Biochemist: A loop phenylalanine stands out at this site on the target, a MoaD/ThiS family protein from a Euryarchaeota archaeon.

The target sequence is MGMNKLKFTLKLFASFREAFGNSSVEYEMPEGSTAGDLVEEVLTTFPSLERFRGHVVVTINKQSVSPEIKVEEGDEVSILPPVSGG

The starting minibinder is SLEGMSVNELMDRMDELMEETDGDPEYFDRVLRLMRRFLEIAREARESGGTSEEELRRRLRELVREAEEIAEELANQ

Backbone model:
Amino acid sequence: MGMNKLKFTLKLFASFREAFGNSSVEYEMPEGSTAGDLVEEVLTTFPSLERFRGHVVVTINKQSVSPEIKVEEGDEVSILPPVSGG
Amino acid sequence: SLEGMSVNELMDRMDELMEETDGDPEYFDRVLRLMRRFLEIAREARESGGTSEEELRRRLRELVREAEEIAEELANQ
């Protein structure tokens, strides 16, 4: 259902920035969505990012959060890729 | 200075370095490694029964020093 949506700023780096085509986007999800829901949606949307499953860190308002933490309207959210050697 | 910064101020500084280095893979990897260590320290500081406050502060000071070195290198490019 798309009846109640929340909007937040999603900041993206490296391969995530490349996949989205922007370093920052306004993102919408159903009210009640979690950081884990966000990661799942992003990884399923962009197959090139699937290799990062289980290895990303989500921050909300500059603090790392576990997957069950809810995103709220107007949050600043980042998805940090794993450290790579190349 | 290191000792005068709140966790939020340090997070802001790390975030700025992440933005400045995105697009330069070698520098970005260095900053990302520091940011991940920093986020881990911040999380442990919020959890009860974890690593001692003294050890967390020492690790934090090391990370900030490393971040400042990266910032200095970038300013000298």
């Amino acid at each position: 259902m798309g009846m109640n949506k929340l909007k937040f700023t999603l900041k993206l780096f490296a391969s995530f920035r490349e996949a989205f085509g922007n370093s920052s986007v306004e993102y919408e999800m159903p009210e009640g969505s979690t950081a884990g829901d966000l990661v799942e949606e992003v990884l399923t949307t962009f197959p090139s990012l699937e290799r990062f499953r289980g290895h990303v860190v989500v921050t909300i308002n500059k603090q790392s959060v576990s997957p069950e933490i809810k995103v709220e309207e107007g949050d600043e959210v980042s998805i940090l890729p794993p450290v790579s050697g190349g | 200075s290191l000792e005068g910064m709140s966790v939020n101020e340090l997070m802001d500084r790390m975030d700025e370095l992440m933005e400045e280095t995105d697009g330069d893979p070698e520098y970005f990897d260095r900053v990302l490694r520091l940011m991940r260590r920093f986020l881990e320290i911040a999380r442990e500081a919020r959890e009860s029964g974890g690593t001692s406050e003294e050890e967390l502060r020492r690790r934090l000071r090391e990370l900030v020093r490393e971040a400042e070195e990266i910032a200095e290198e970038l300013a000298n490019q």

What lies behind the comparisons?

Structural biologist: All structures and effects on binding are computed, not measured.

Biochemist: What does D15M+M18V do to the binder?

Structural biologist: The predicted effect is strongly positive, making this the running best. In helix 1, Asp15 forms salt bridges with target Lys11 and Lys62 but lies near the like-charged Glu76. Met15 instead rests against target Phe13, which Val18 touches as Met18 does. Trading charge for nonpolar contact plausibly helps, though neither substitution is isolated.

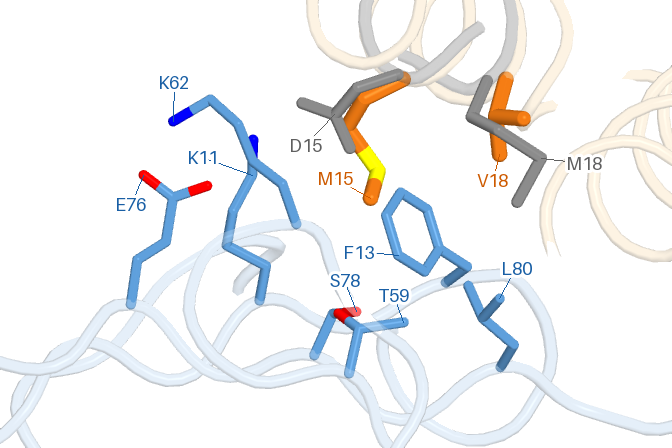
D15M+M18V near target Phe13, Lys11 and Glu76, with old side chains gray, new ones orange and target residues blue. Each close-up shows one of several predicted models, with close polar atoms joined by dashes; some don't hold up in repeat predictions, and the text doesn't count them.

Biochemist: And V18M+R57E?

Structural biologist: It is expected to enhance affinity, and both substitutions carry forward. The restored Met18 still meets target Phe13, while binder position 57, in helix 3, has no steady target contact with either charge. The contacts leave the gain unexplained.

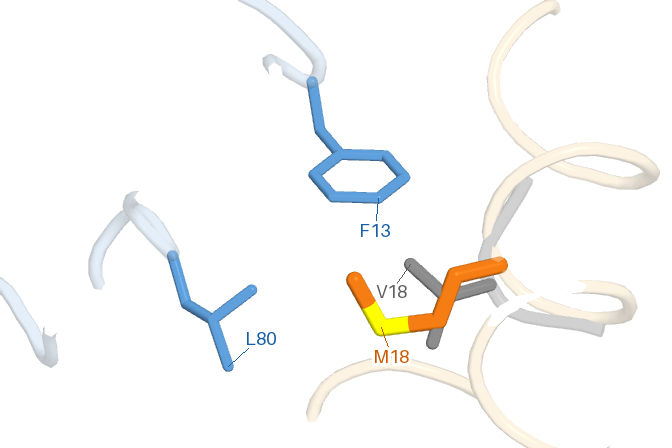
V18M beside target Phe13 and Leu80.

Biochemist: How does N8E+L39W fare?

Structural biologist: It is predicted to be strongly deleterious. Glu8, in helix 1, loses the asparagine's contact with target Lys62. In helix 2, Leu39 touches target Thr59, whereas Trp39 also reaches Val57, Ser64 and Leu80. Binder Met15 and Met18 both leave Phe13, so the bulky ring may dislodge helix 1.

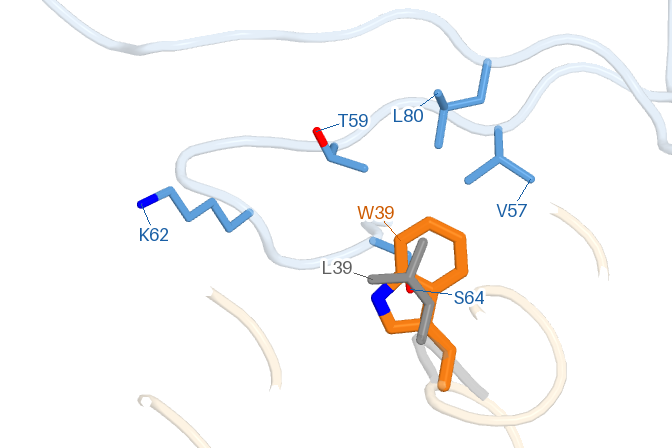
L39W with target Val57, Thr59, Ser64 and Leu80.

Biochemist: What about A42Q?

Structural biologist: The prediction is neutral, so Ala42 stays. This helix 2 alanine has no steady target contact, while glutamine hydrogen-bonds to the backbone of target Lys62 and touches Gln63. The new bond may only repay the cost of displacing water.

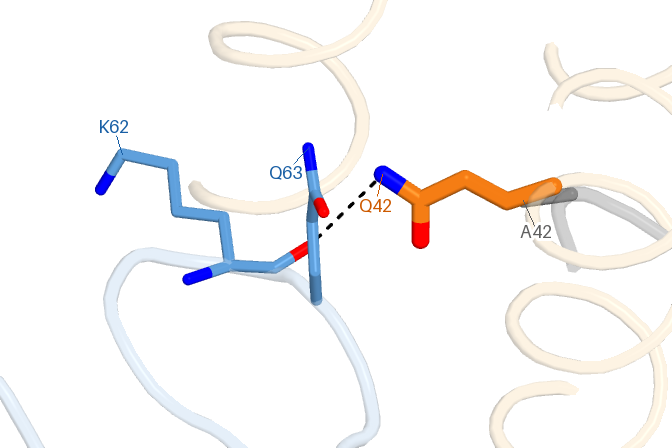
A42Q beside target Lys62 and Gln63.

Biochemist: What happens with D12E+D22P?

Structural biologist: This mutant is expected to reduce affinity sharply. In helix 1, Glu12 still touches target Lys62 but loses the aspartate's salt bridge. Asp22 contacts target Phe13, hydrogen-bonds to the Ala14 backbone, and holds Arg17 through a salt bridge and a backbone hydrogen bond. Proline, lacking both charge and an amide hydrogen, merely grazes Arg17. Either loss could matter.

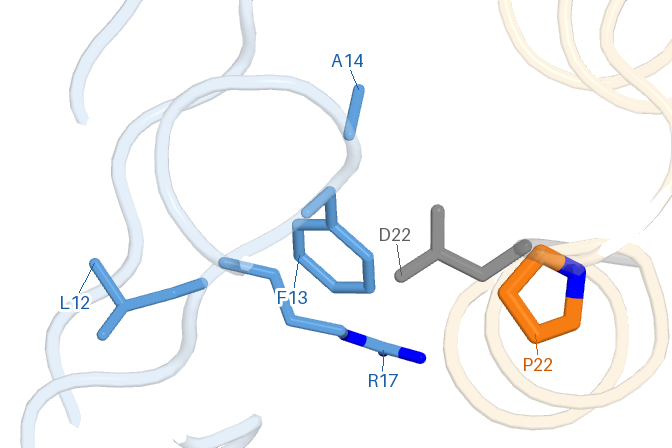
D22P near target Phe13, Ala14 and Arg17.

Biochemist: And N8K+R46E?

Structural biologist: The predicted effect is negative. Lys8 loses contact with target Lys62, perhaps through repulsion. In helix 2, Arg46 lies against target Gln63, and Glu46 hydrogen-bonds to it instead. Binder Leu39 also leaves Thr59, and the blame cannot be apportioned.

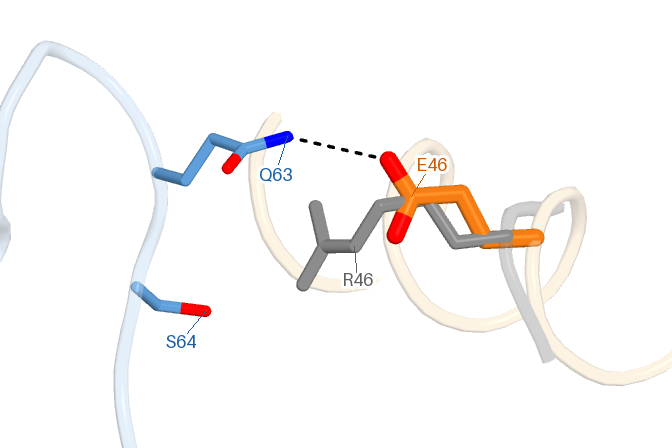
R46E beside target Gln63 and Ser64.

Biochemist: What does R36F+L74Y give?

Structural biologist: It is predicted to be neutral and is not kept. Arg36, in helix 2, hydrogen-bonds to the backbone of target His55 and Pro81. Phenylalanine cannot, but settles against Val57, Leu80 and Val83, possibly an even trade. Binder position 74, in helix 3, has no steady target contact before or after.

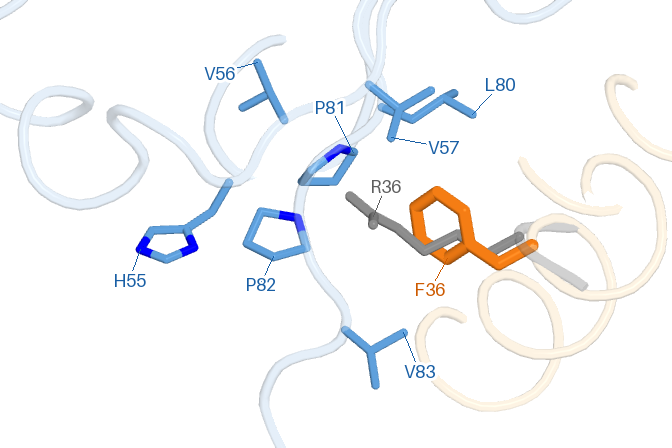
R36F among target His55, Val57, Leu80, Pro81 and Val83.

Biochemist: How about N8D+L39Y?

Structural biologist: A large loss of affinity is expected. Asp8 exchanges contact with target Lys62 for a hydrogen bond to Gln63. Tyr39 keeps Thr59 and adds Gln63 and Ser64, while binder Arg46 loses Gln63. The ring may crowd this spot, though position 8 changes too.

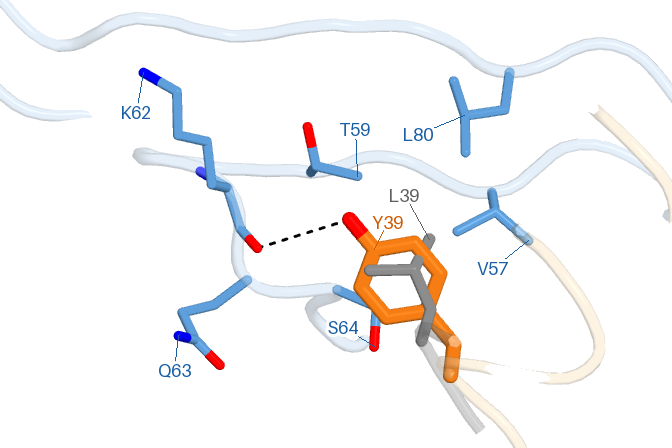
L39Y with target Thr59, Gln63 and Ser64.

Biochemist: And L32D+L39F?

Structural biologist: It is predicted to be highly deleterious. The mutant cannot be placed reliably on the target, so its contacts are unknown. Leu32, in helix 2, normally covers target Pro81 and Val83, where burying a carboxylate would probably be costly. Replacing Leu39, next to target Thr59, with a ring may contribute.

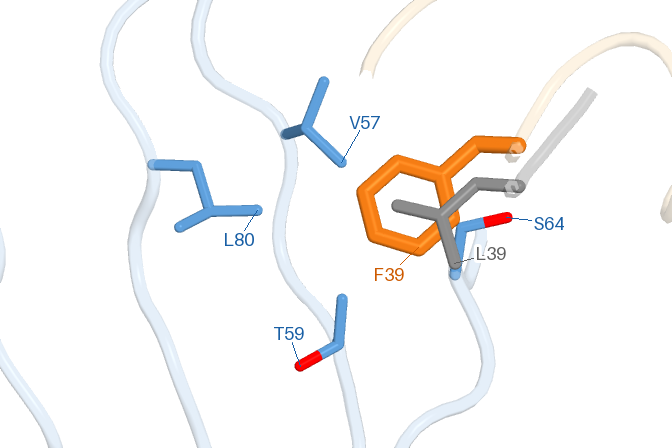
L39F with target Val57, Thr59, Ser64 and Leu80.

Biochemist: What comes of N8Y+R36F?

Structural biologist: This pair is expected to reduce affinity. Tyr8 retains contact with target Lys62, and Phe36 again trades backbone hydrogen bonds for nonpolar contacts. Binder Leu39 loses Thr59, and Arg46 loses Gln63. Since R36F is tolerated alongside L74Y, suspicion falls on Tyr8.

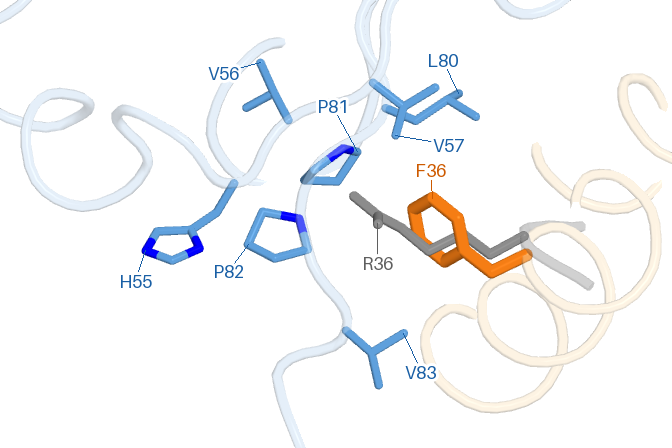
R36F near target Val57, Leu80 and Val83.

Biochemist: What does M11F do?

Structural biologist: It is predicted to be beneficial and joins the running best. Met11, in helix 1, touches target Lys62, while Phe11 spans both Lys62 and Thr59. Binder Leu32 also gains contact with target Leu80. The flat ring probably covers the lysine's hydrocarbon stem and the threonine more fully.

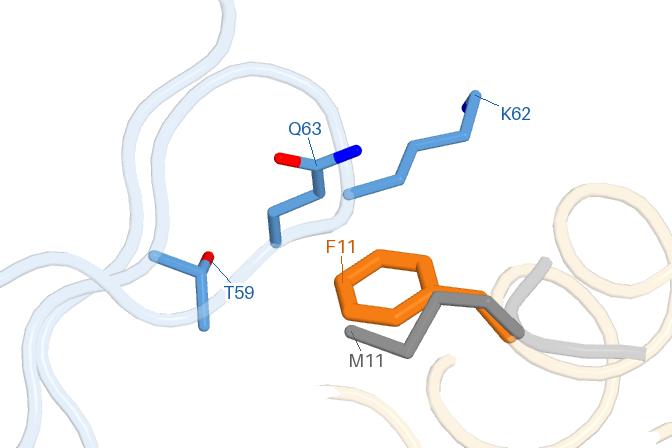
M11F beside target Thr59 and Lys62.

Biochemist: And E19R+R36F?

Structural biologist: Expected affinity is about unchanged, so neither is kept. Glu19, in helix 1, touches target Phe13 and forms a salt bridge with Lys11. Arg19 keeps Phe13 and swaps the bridge for hydrogen bonds to the backbone of target Leu12 and Ser23, but approaches the positive Arg17. Phe36 makes its usual exchange, and binder Leu32 loses Leu80. Gains and losses may cancel.

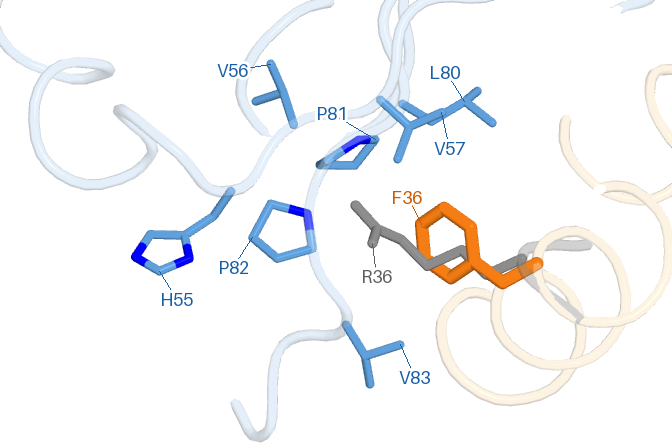
R36F with target His55, Leu80, Pro81 and Val83.

Biochemist: What is the effect of M15E?

Structural biologist: The predicted effect is strongly negative. Met15 lies against target Lys11 and Phe13. Glutamate gains a salt bridge to Lys11 and a hydrogen bond to Ser78, yet abandons Phe13 and sits near the acidic Glu76. Binder Asp22 also loses its backbone hydrogen bond to Arg17. Together with the earlier D15M mutant, this suggests that nonpolar contact is worth more here than an ion pair.

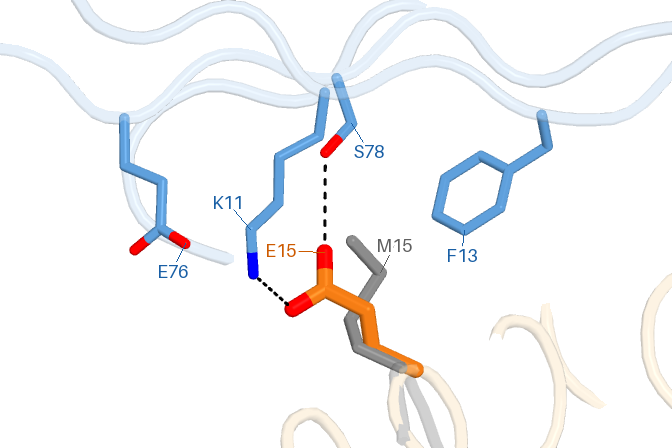
M15E among target Lys11, Phe13, Glu76 and Ser78.

Biochemist: How does R33F compare?

Structural biologist: It is predicted to be neutral, and Arg33 remains. This helix 2 arginine leans on target Val83, which phenylalanine only brushes, so the contact seems to count for little.

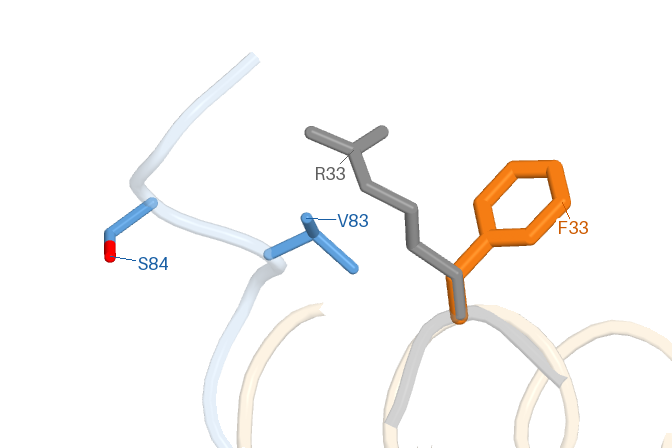
R33F beside target Val83 and Ser84.

Biochemist: What about E19K?

Structural biologist: The predicted effect is negligible, so Glu19 stays. Lysine gives up the salt bridge to target Lys11 and only skims Phe13 and Ser23. That bridge therefore appears dispensable, perhaps because water competes for it.

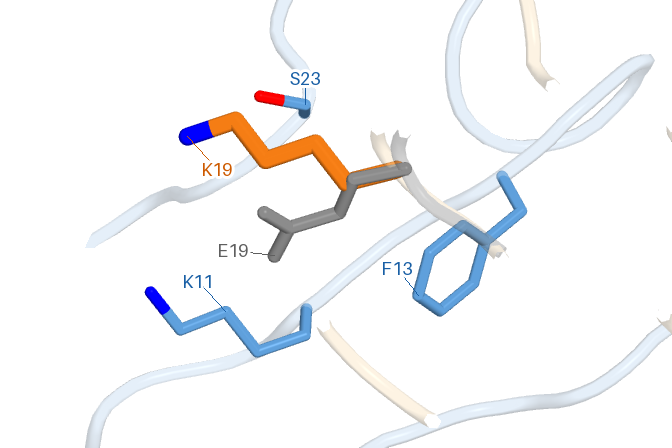
E19K near target Lys11, Phe13 and Ser23.

Biochemist: And E19D+D29N?

Structural biologist: It too is predicted to be neutral and is set aside. Asp19 keeps the bridge to target Lys11 but leaves Phe13. In helix 2, Asp29 touches target Val83 and hydrogen-bonds to the Ser84 backbone. Asn29 keeps that bond and engages Ser84 further but loses Val83, so its partner loop does not seem to need a charge here.

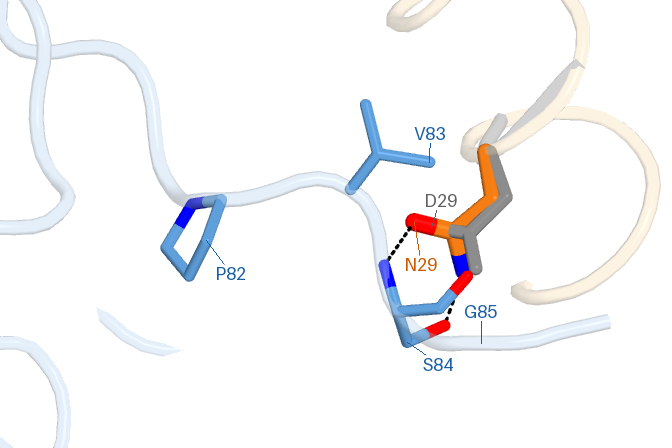
D29N beside target Val83 and Ser84.

Biochemist: Which design is best overall?

Structural biologist: The one carrying M11F+D15M+R57E, with Met18 restored. Its modelled interface is confident, and its predicted binding is far better than the starting design's.

Its sequence is SLEGMSVNELFDRMMELMEETDGDPEYFDRVLRLMRRFLEIAREARESGGTSEEELERRLRELVREAEEIAEELANQ

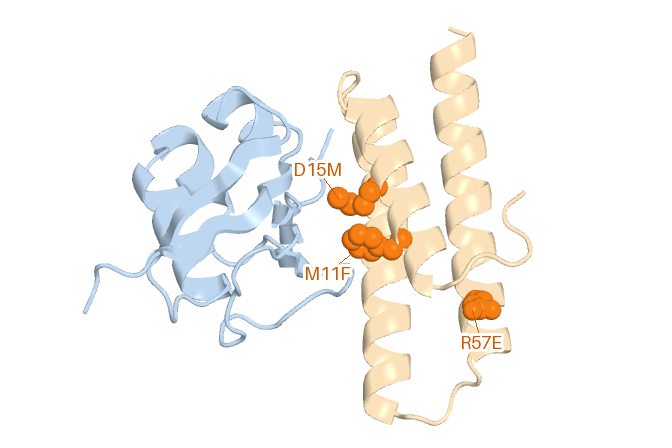
The final complex, target pale blue and binder pale orange, with side chains that differ from the start as orange spheres.

Biochemist: What does this target want from a binder?

Structural biologist: The predictions favor nonpolar cover for target Phe13, supplied by binder Met15, Met18 and Phe28, and an aromatic ring at binder position 11 against target Thr59 and Lys62. They also support keeping Leu32 against target Leu80, Pro81 and Val83, Leu39 beside Thr59, Asp12 paired with Lys62 and Asp22 paired with Arg17, although those positions change only in double mutants.

Binder positions 19, 29, 33, 36 and 42 tolerate the alternatives tried, with no predicted gain. The clearest thing to avoid is an acid at position 15, near target Glu76. With less certainty, the predictions also disfavor aromatic rings at 39, proline at 22, aspartate at 32 and replacing Asn8.